# Side-chain swaps in a minibinder against adenylate cyclase

The target is adenylate cyclase from Bacteroidota, possibly a single domain of it.

Target sequence: MYLIFLIYRKMIEIERKFLIHNLDFLKTIECEKATISQGYLFEDQGKSLRVRVKNTEAFLTLKFGDEAIVREEFEVSISLLYGKCLLEKCAKVLEKDRYTVHIEDLSWEIDVFKGTLFGLCLAEVELKDPTQVIEIPPWVGEEVTQNPDYLNINLIKRL

Starting binder: DEFDDELELVLHPHPSEDNPEARLIRVAFRYDDDGRAVEAFVDVYRINLLGDPDDRELLSTEVMSMSELVDHLGDVLRRVPAEAEQ

A model of the two together, with the target as the first chain:
């Protein structure tokens, strides 16, 4: 068996993060749903290697940068079988449902966490520019972009 | 096991219409007792994208920390053209 991967994605990730306190808006809005399981093979200040199974696809993701809003990201598609094997080796696996909502030219991702993080819901919006002014939807709560409690490294510690 | 923890990346470091030469990077992980990956075994091969996949030439073998692996892969990926699919 062999795995053949091409690097098909390179991007600068610019996002803002918010709490969500009530999910009723999902009943009335058109959205896409995905089931996500993810773990970290390595994570240290300013860099990480993540494996993710999203529905029936799997990915390795490298992220670089200390800034809460702007990070360098590389993502490589891998086989589902390999992704599942890597996840089985992770001591801590984060599980969530992700709902994607498109509002004008913005993509909002609403993460509804499962398991030991049950009750946590976060929204993230991808920006073109870190200073971009956006209209905040009424279902969005407190902004937590700069709150370290909601960094992936600190969320994983709660598992 | 041959399926459990080997990652293979195929990179075309000098893309052009007439250059079928590529690199195959194989990565295997060593895990500690807590299930954390602590080292990576990295083999780099020269391959021909148009030729027999078994005709590969080992260029290097290295053992590196996970931190070194992440830096190495980042360096490699930064050199790949950004036209790849989103």
């Amino acid at each position: 068996m062999y795995l053949i991967f091409l690097i098909y994605r390179k991007m600068i990730e610019i996002e803002r993060k918010f709490l969500i306190h009530n999910l009723d808006f999902l009943k009335t809005i058109e959205c896409e749903k995905a089931t996500i399981s993810q773990g970290y093979l390595f994570e240290d200040q300013g860099k990480s290697l993540r494996v993710r199974v999203k529905n029936t696809e799997a990915f390795l993701t490298l992220k670089f940068g200390d800034e809460a809003i702007v990070r360098e990201e590389f993502e490589v598609s891998i086989s589902l079988l390999y992704g599942k094997c890597l996840l089985e080796k992770c001591a801590k696996v984060l599980e969530k449902d992700r709902y994607t909502v498109h509002i004008e030219d913005l993509s909002w991702e609403i993460d509804v966490f499962k398991g030991t993080l049950f009750g946590l819901c976060l929204a993230e919006v991808e920006l073109k520019d870190p200073t971009q002014v956006i209209e905040i939807p009424p279902w969005v709560g407190e902004e937590v972009t700069q709150n370290p409690d909601y960094l992936n490294i600190n969320l994983i510690k709660r598992l | 096991d041959e399926f459990d923890d080997e990652l293979e990346l195929v990179l075309h470091p000098h893309p052009s219409e007439d250059n079928p030469e590529a690199r195959l990077i194989r990565v295997a992980f060593r895990y500690d007792d807590d299930g954390r990956a602590v080292e990576a075994f990295v083999d780099v091969y020269r391959i021909n994208l148009l030729g027999d996949p078994d005709d590969r030439e080992l260029l290097s073998t290295e053992v590196m920390s996970m931190s070194e692996l992440v830096d190495h892969l980042g360096d490699v990926l930064r050199r790949v053209p950004a036209e790849a699919e989103q």

All structures here are computer models, and their effects on binding are predicted rather than measured.

## Trial 1

Should D5G and V76S be adopted, the target is predicted to be held more tightly. D5, on the binder's first strand, only grazes target Y82, and glycine gives that up. Helix position 76 has no lasting contact as valine or serine, and binder E8 leaves target L3. These contacts do not explain the gain. Both swaps enter the template, the best design so far.

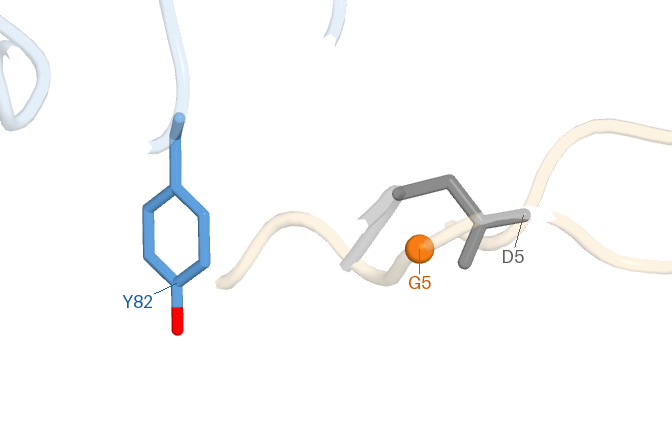
D5G beside target Y82, with the old side chain gray, the new one orange and target residues blue. Each close-up shows one of several predicted models, with close polar atoms joined by dashes; only those that persist from model to model count as bonds in the text.

## Trial 2

Flag on G5D, H12N and M66A: probably no change in predicted affinity. The restored aspartate makes a backbone hydrogen bond to target Y82, while loop position 12 stays out of contact. On the helix, M66 rests against target L41 and F42, but alanine reaches only F42. The binder shifts, and gains and losses may cancel. The template stands.

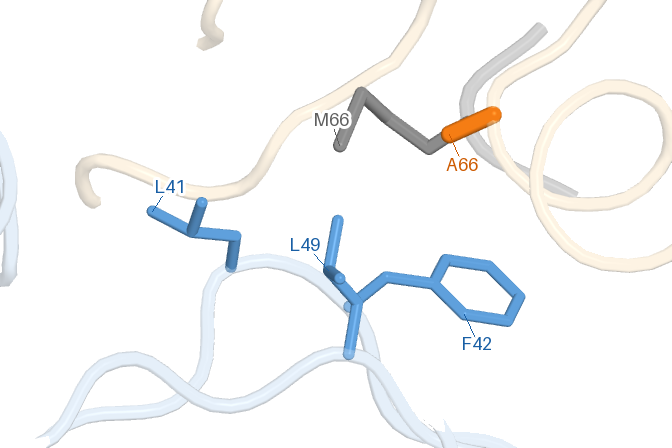
M66A with target L41, F42 and L49.

## Trial 3

The L7H, D34L and R78N mutant is expected to bind far less avidly than the template. Binder R78, on the helix, lies against target F74 and forms a salt bridge with E72; the short, neutral asparagine keeps neither. As the binder shifts, strand residue H7 trades target L60 for L86, and loop residue L34 brushes target A91. The lost charge pair is a plausible cause, though not an isolated one.

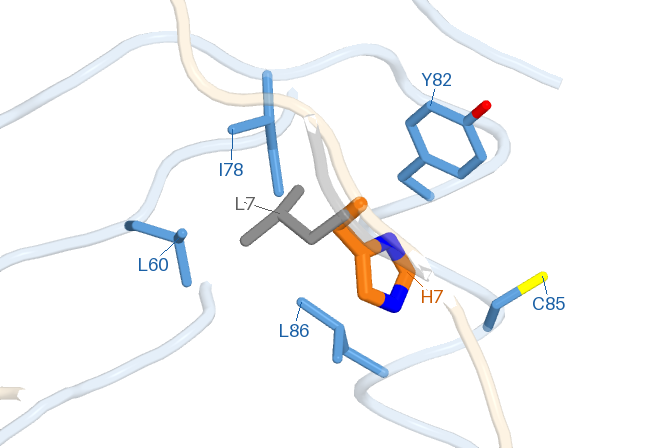
L7H with target L60, I78, Y82, C85 and L86.

## Trial 4

Carrying E8V, S16T and G74A, the binder forms a weaker predicted interaction than the template. Strand position 8 still only skims target F5, and loop position 16 touches nothing. On the helix, A74 presses against target F64 and F74, while binder V70 and D71 stop packing against target K47. Even a methyl group may prop the helix away from its seat.

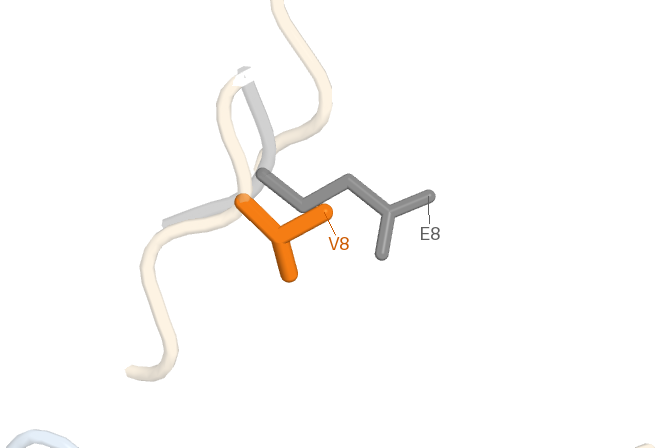
E8V, with no target residue near enough to draw.

## Trial 5

Where P53I, M66I and R78L are made, modelled affinity falls steeply. The variant has no reliable docked arrangement, so its contacts cannot be read. Loop residue P53 has no steady partner in the template, but M66 covers target L41 and F42, and R78 pairs with target E72. Leucine cannot supply that charge, which may contribute.

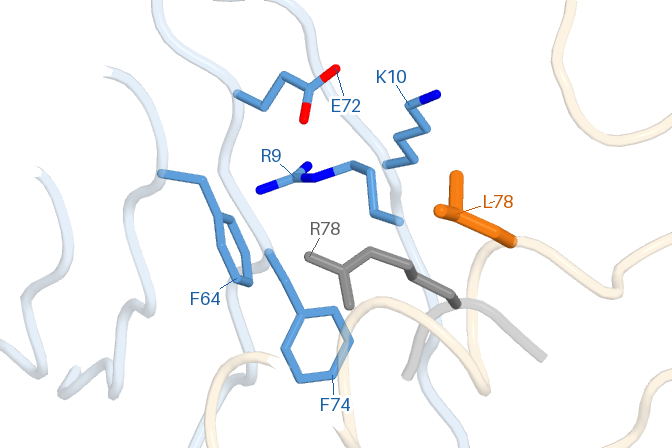
R78L with target R9, K10, F64, E72 and F74.

## Trial 6

Should G74I and A82M be adopted, the target is expected to be held more weakly. Farther along the helix, M82 merely grazes target K10. Binder I74 fills space against target L62 and F64, but V70 leaves F64, S67 loses its hydrogen bond to target K47, and D71 no longer lies against that lysine. As with alanine, bulk at 74 seems to cost its neighbors their contacts.

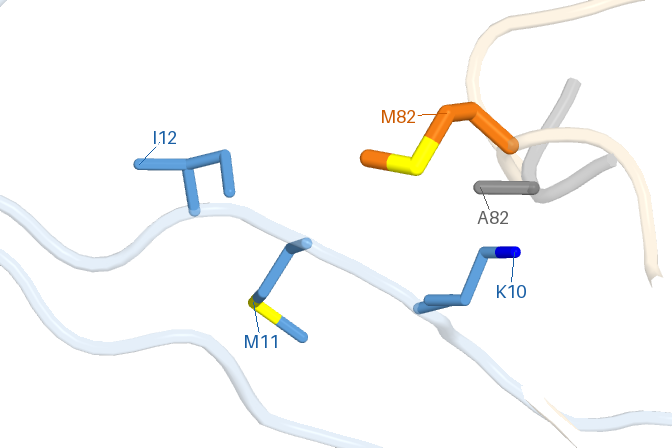
A82M with target K10, M11 and I12, the old binder laid onto the new pose.

## Trial 7

Flag on L9R, L50E and V70L: a predicted affinity loss. R9 puts a charge on the binder's first strand, where leucine skims the nonpolar target residues F5 and V76. Loop position 50 remains unengaged. On the helix, L70 keeps valine's partners and adds target S48, but the binder shifts and its S67 leaves target F42. Either the charge or the extra bulk could be responsible.

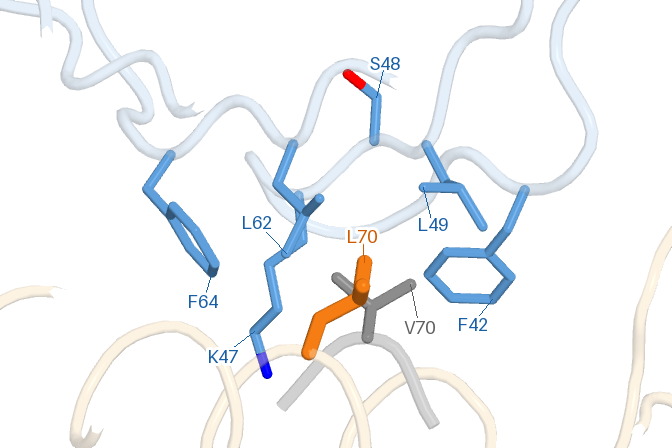
V70L with target F42, K47, S48, L49, L62 and F64.

## Trial 8

The L9A, L77V and R78G mutant should, by prediction, bind far less avidly than the template. Glycine removes R78's hold on target E72 and F74, and can destabilize a helix. Binder V77 keeps target F74 but trades V76 for Y8. In the shifted complex, binder A9 meets target F5 and forms a backbone hydrogen bond with L3, evidently without making up the loss.

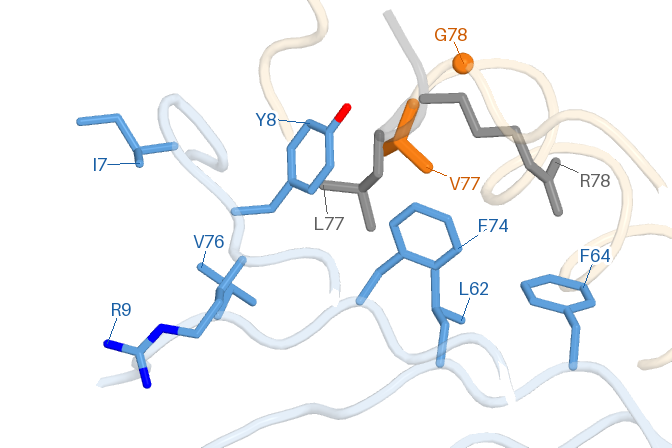
L77V and R78G with target I7, Y8, R9, L62, F64, F74 and V76.

## Trial 9

Carrying P53D and R56E, the binder forms a modelled interaction that roughly matches the template's. Both loop positions, previously unengaged, approach target Y2, D53 closely and E56 faintly. Meanwhile binder V70 and L73 lose target L62. The new contacts bring no net benefit, and the template stays.

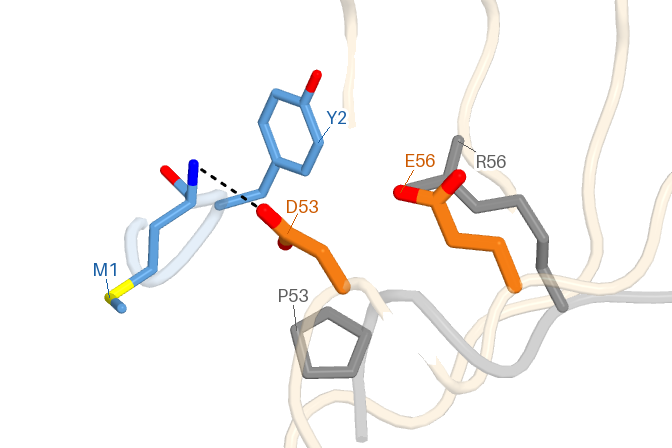
P53D and R56E with target M1 and Y2.

## Trial 10

Where E8V and G74A are made, predicted affinity drops sharply. Binder V8 now meets target M1 and Y2 and forms a backbone hydrogen bond with I4. A74 again presses on target F64 and F74, and binder V70 and D71 again stop packing against target K47. The contacts do not explain why the loss exceeds that of trial 4, which also includes the noncontacting S16T.

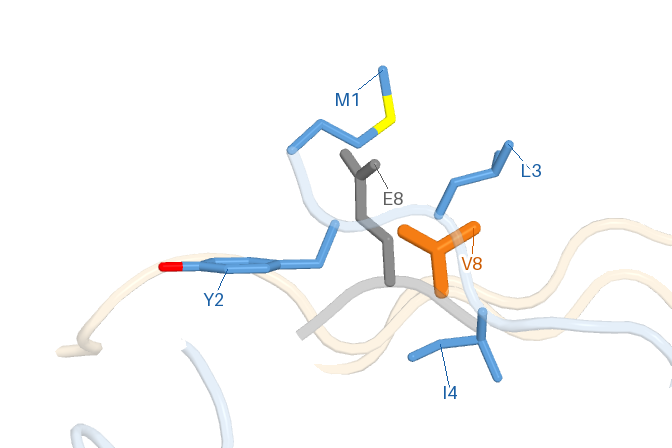
E8V with target M1, Y2, L3 and I4.

## Trial 11

Should E6H and L69K be adopted, the target is predicted to be held far more weakly. No trustworthy complex emerges. In the template, strand residue E6 only brushes target Y82 and helix residue L69 has no steady partner, so contacts explain little. Lysine might disturb the binder's own hydrophobic packing, but that is conjecture.

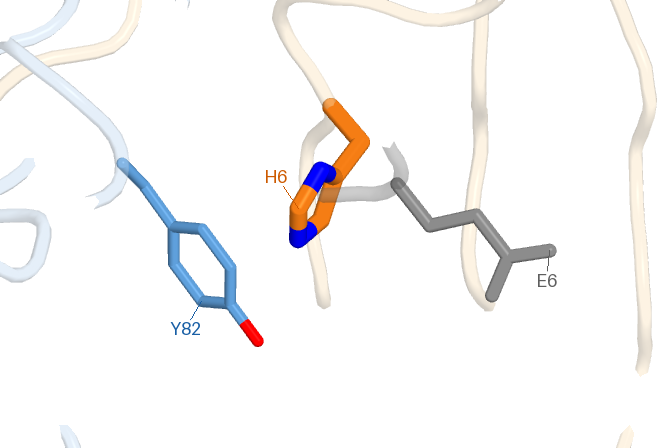
E6H with target Y82, the variant laid onto the earlier design's pose.

## Trial 12

Flag on D4E and P81L: a predicted affinity gain. On the first strand, E4 preserves aspartate's salt bridge to target K89, though with less packing. P81 has no steady contact, whereas L81 settles against target I7, R9 and F74. Leucine offers a larger nonpolar surface and suits a helix better than proline, making it the likelier contributor. Both swaps join the template.

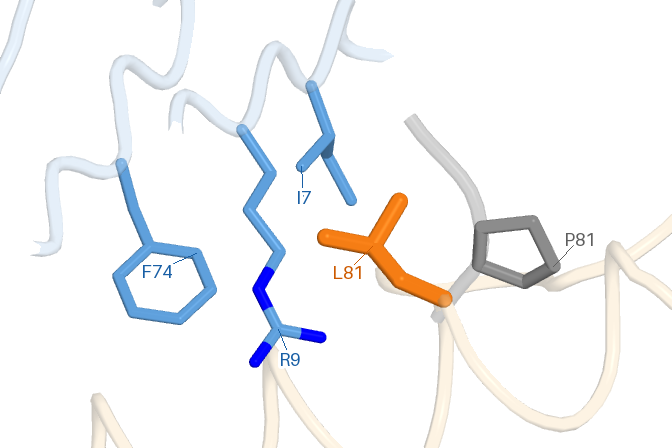
P81L with target I7, R9 and F74.

## Trial 13

The I47F, L49F and L73A mutant is expected to bind far less avidly than the new template. Binder I47, on the third strand, and L49, in the adjoining loop, both rest on target Y2. F47 loses contact and F49 moves to target F5, while helix position 73 still grazes target L62. The binder shifts, pulling its L7 and L9 off target L60 and its M66 off L41. The larger rings may fit poorly here.

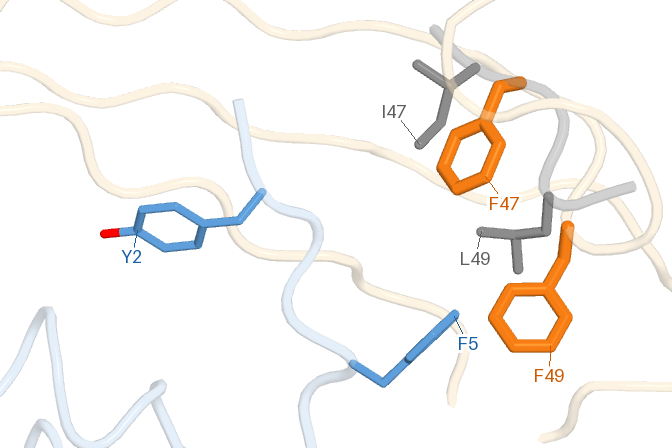
L49F and I47F with target Y2 and F5.

## Trial 14

Carrying P53M, R56F and R78Y, the binder forms a much weaker predicted interaction. Both loop positions give up the hydrogen bonds they make to target Y2 in this template. Binder Y78 keeps target F74 and escapes the nearby positive charge of target R9, but loses the E72 salt bridge. An aromatic ring seems an inadequate substitute, although the loop swaps may share the blame.

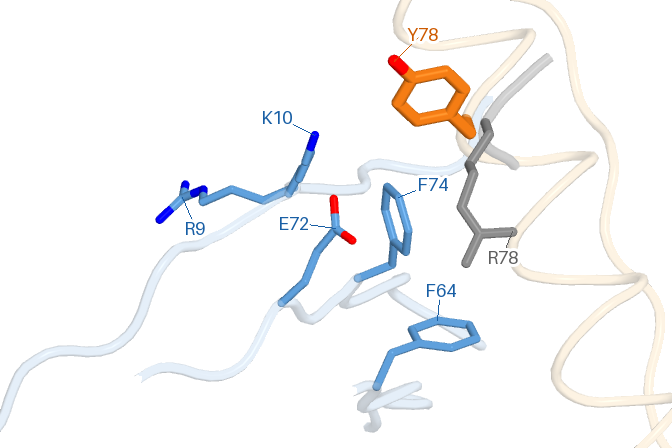
R78Y with target R9, K10, F64, E72 and F74.

## Trial 15

Where L7A, R79Q and V80H are made, modelled affinity climbs. On the helix, H80 sits against target I7, which valine only grazes, and position 79 stays free. Alanine at strand position 7 loosens contact with target L60, I78 and Y82, while binder E6 gains packing and a hydrogen bond with Y82. The smaller side chain may let the strand settle differently. All three swaps enter the template.

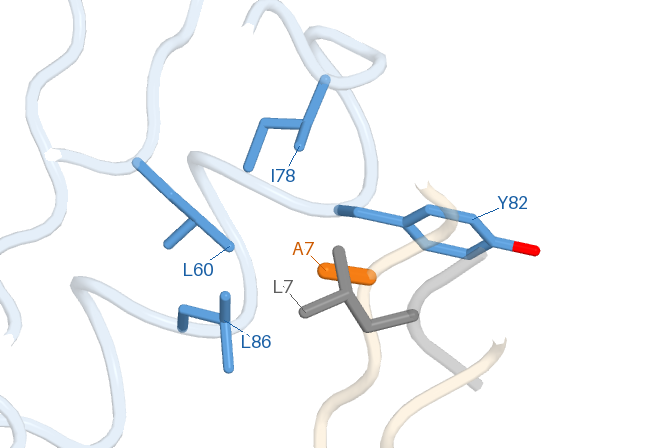
L7A with target L60, I78, Y82 and L86.

## Trial 16

Should E8V and L50N be adopted, the target is expected to be held far more weakly. Binder E8 now lies against target Y82, and valine loses that contact; loop position 50 touches nothing either way. Binder E6 also loses its hydrogen bond to Y82, and L77 leaves target L62 and V76. Every variant with V8 fares worse, which casts suspicion on it, although it never appears alone.

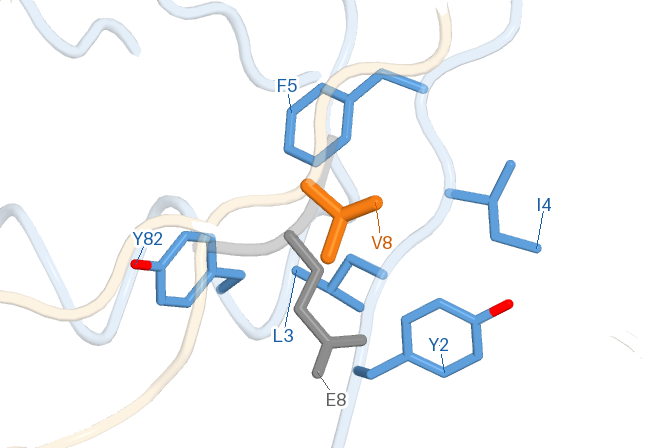
E8V with target Y2, L3, I4, F5 and Y82.

## Trial 17

Flag on V27I and N48D: predicted affinity essentially unchanged. Position 27, on the second strand, has no lasting target contact before or after. D48, on the third, just reaches target Y2, and binder E4 adds packing against target K89. These modest changes are not kept.

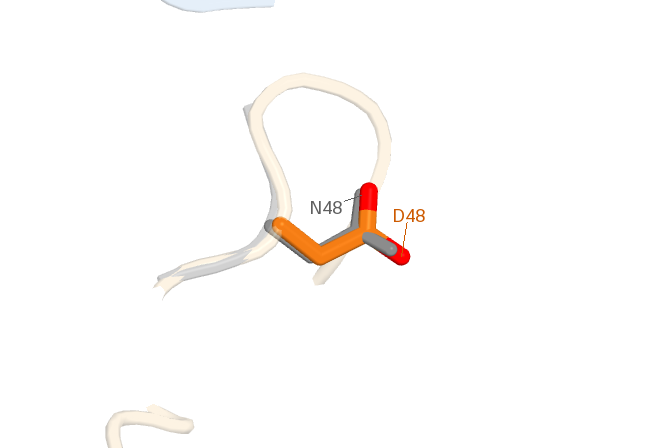
N48D, with no target residue near enough to draw.

## What this target wants from a binder

The best design is the template from trial 15, carrying D4E, D5G, L7A, V76S, R79Q, V80H and P81L. It has a confidently modelled interface and is predicted to bind far better than the starting binder.

Final binder: DEFEGEAELVLHPHPSEDNPEARLIRVAFRYDDDGRAVEAFVDVYRINLLGDPDDRELLSTEVMSMSELVDHLGDSLRQHLAEAEQ

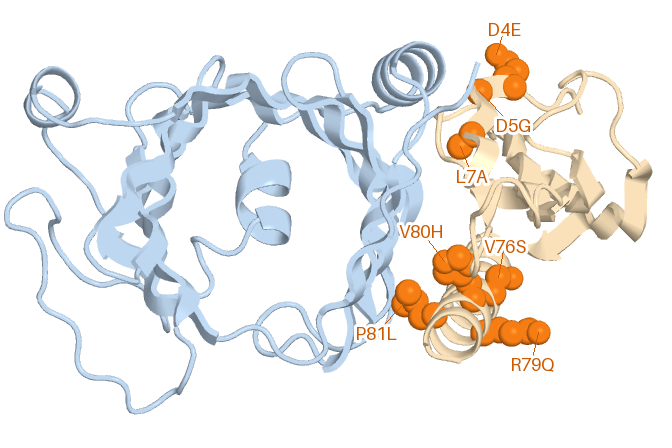
The final complex, with the target pale blue, the binder pale orange and side chains that differ from the start as orange spheres.

The predictions favor a helix that lays nonpolar side chains across the target's strands: binder M66 on L41 and F42, V70 on F42 and F64, L77 on L62, F74 and V76, and L81 on I7 and F74, with H80 also against I7. Polar partners flank this surface, binder S67 and D71 meeting target K47 and binder R78 meeting target E72. Every replacement of R78 accompanies a large predicted loss, though always alongside other swaps.

On the first strand, the models favor an acidic residue at 4 for target K89 and glutamates at 6 and 8 against target Y82, while alanine suffices at 7. On the second, binder F29 covers target L41 and L86, and Y31 lies against K89.

The predictions argue against removing the charge at binder position 78, enlarging G74 or placing valine at 8, and more tentatively against lysine at 69 or phenylalanines at 47 and 49. Extra contacts with the target's N-terminus show no predicted benefit in variants that also loosen the helix's packing.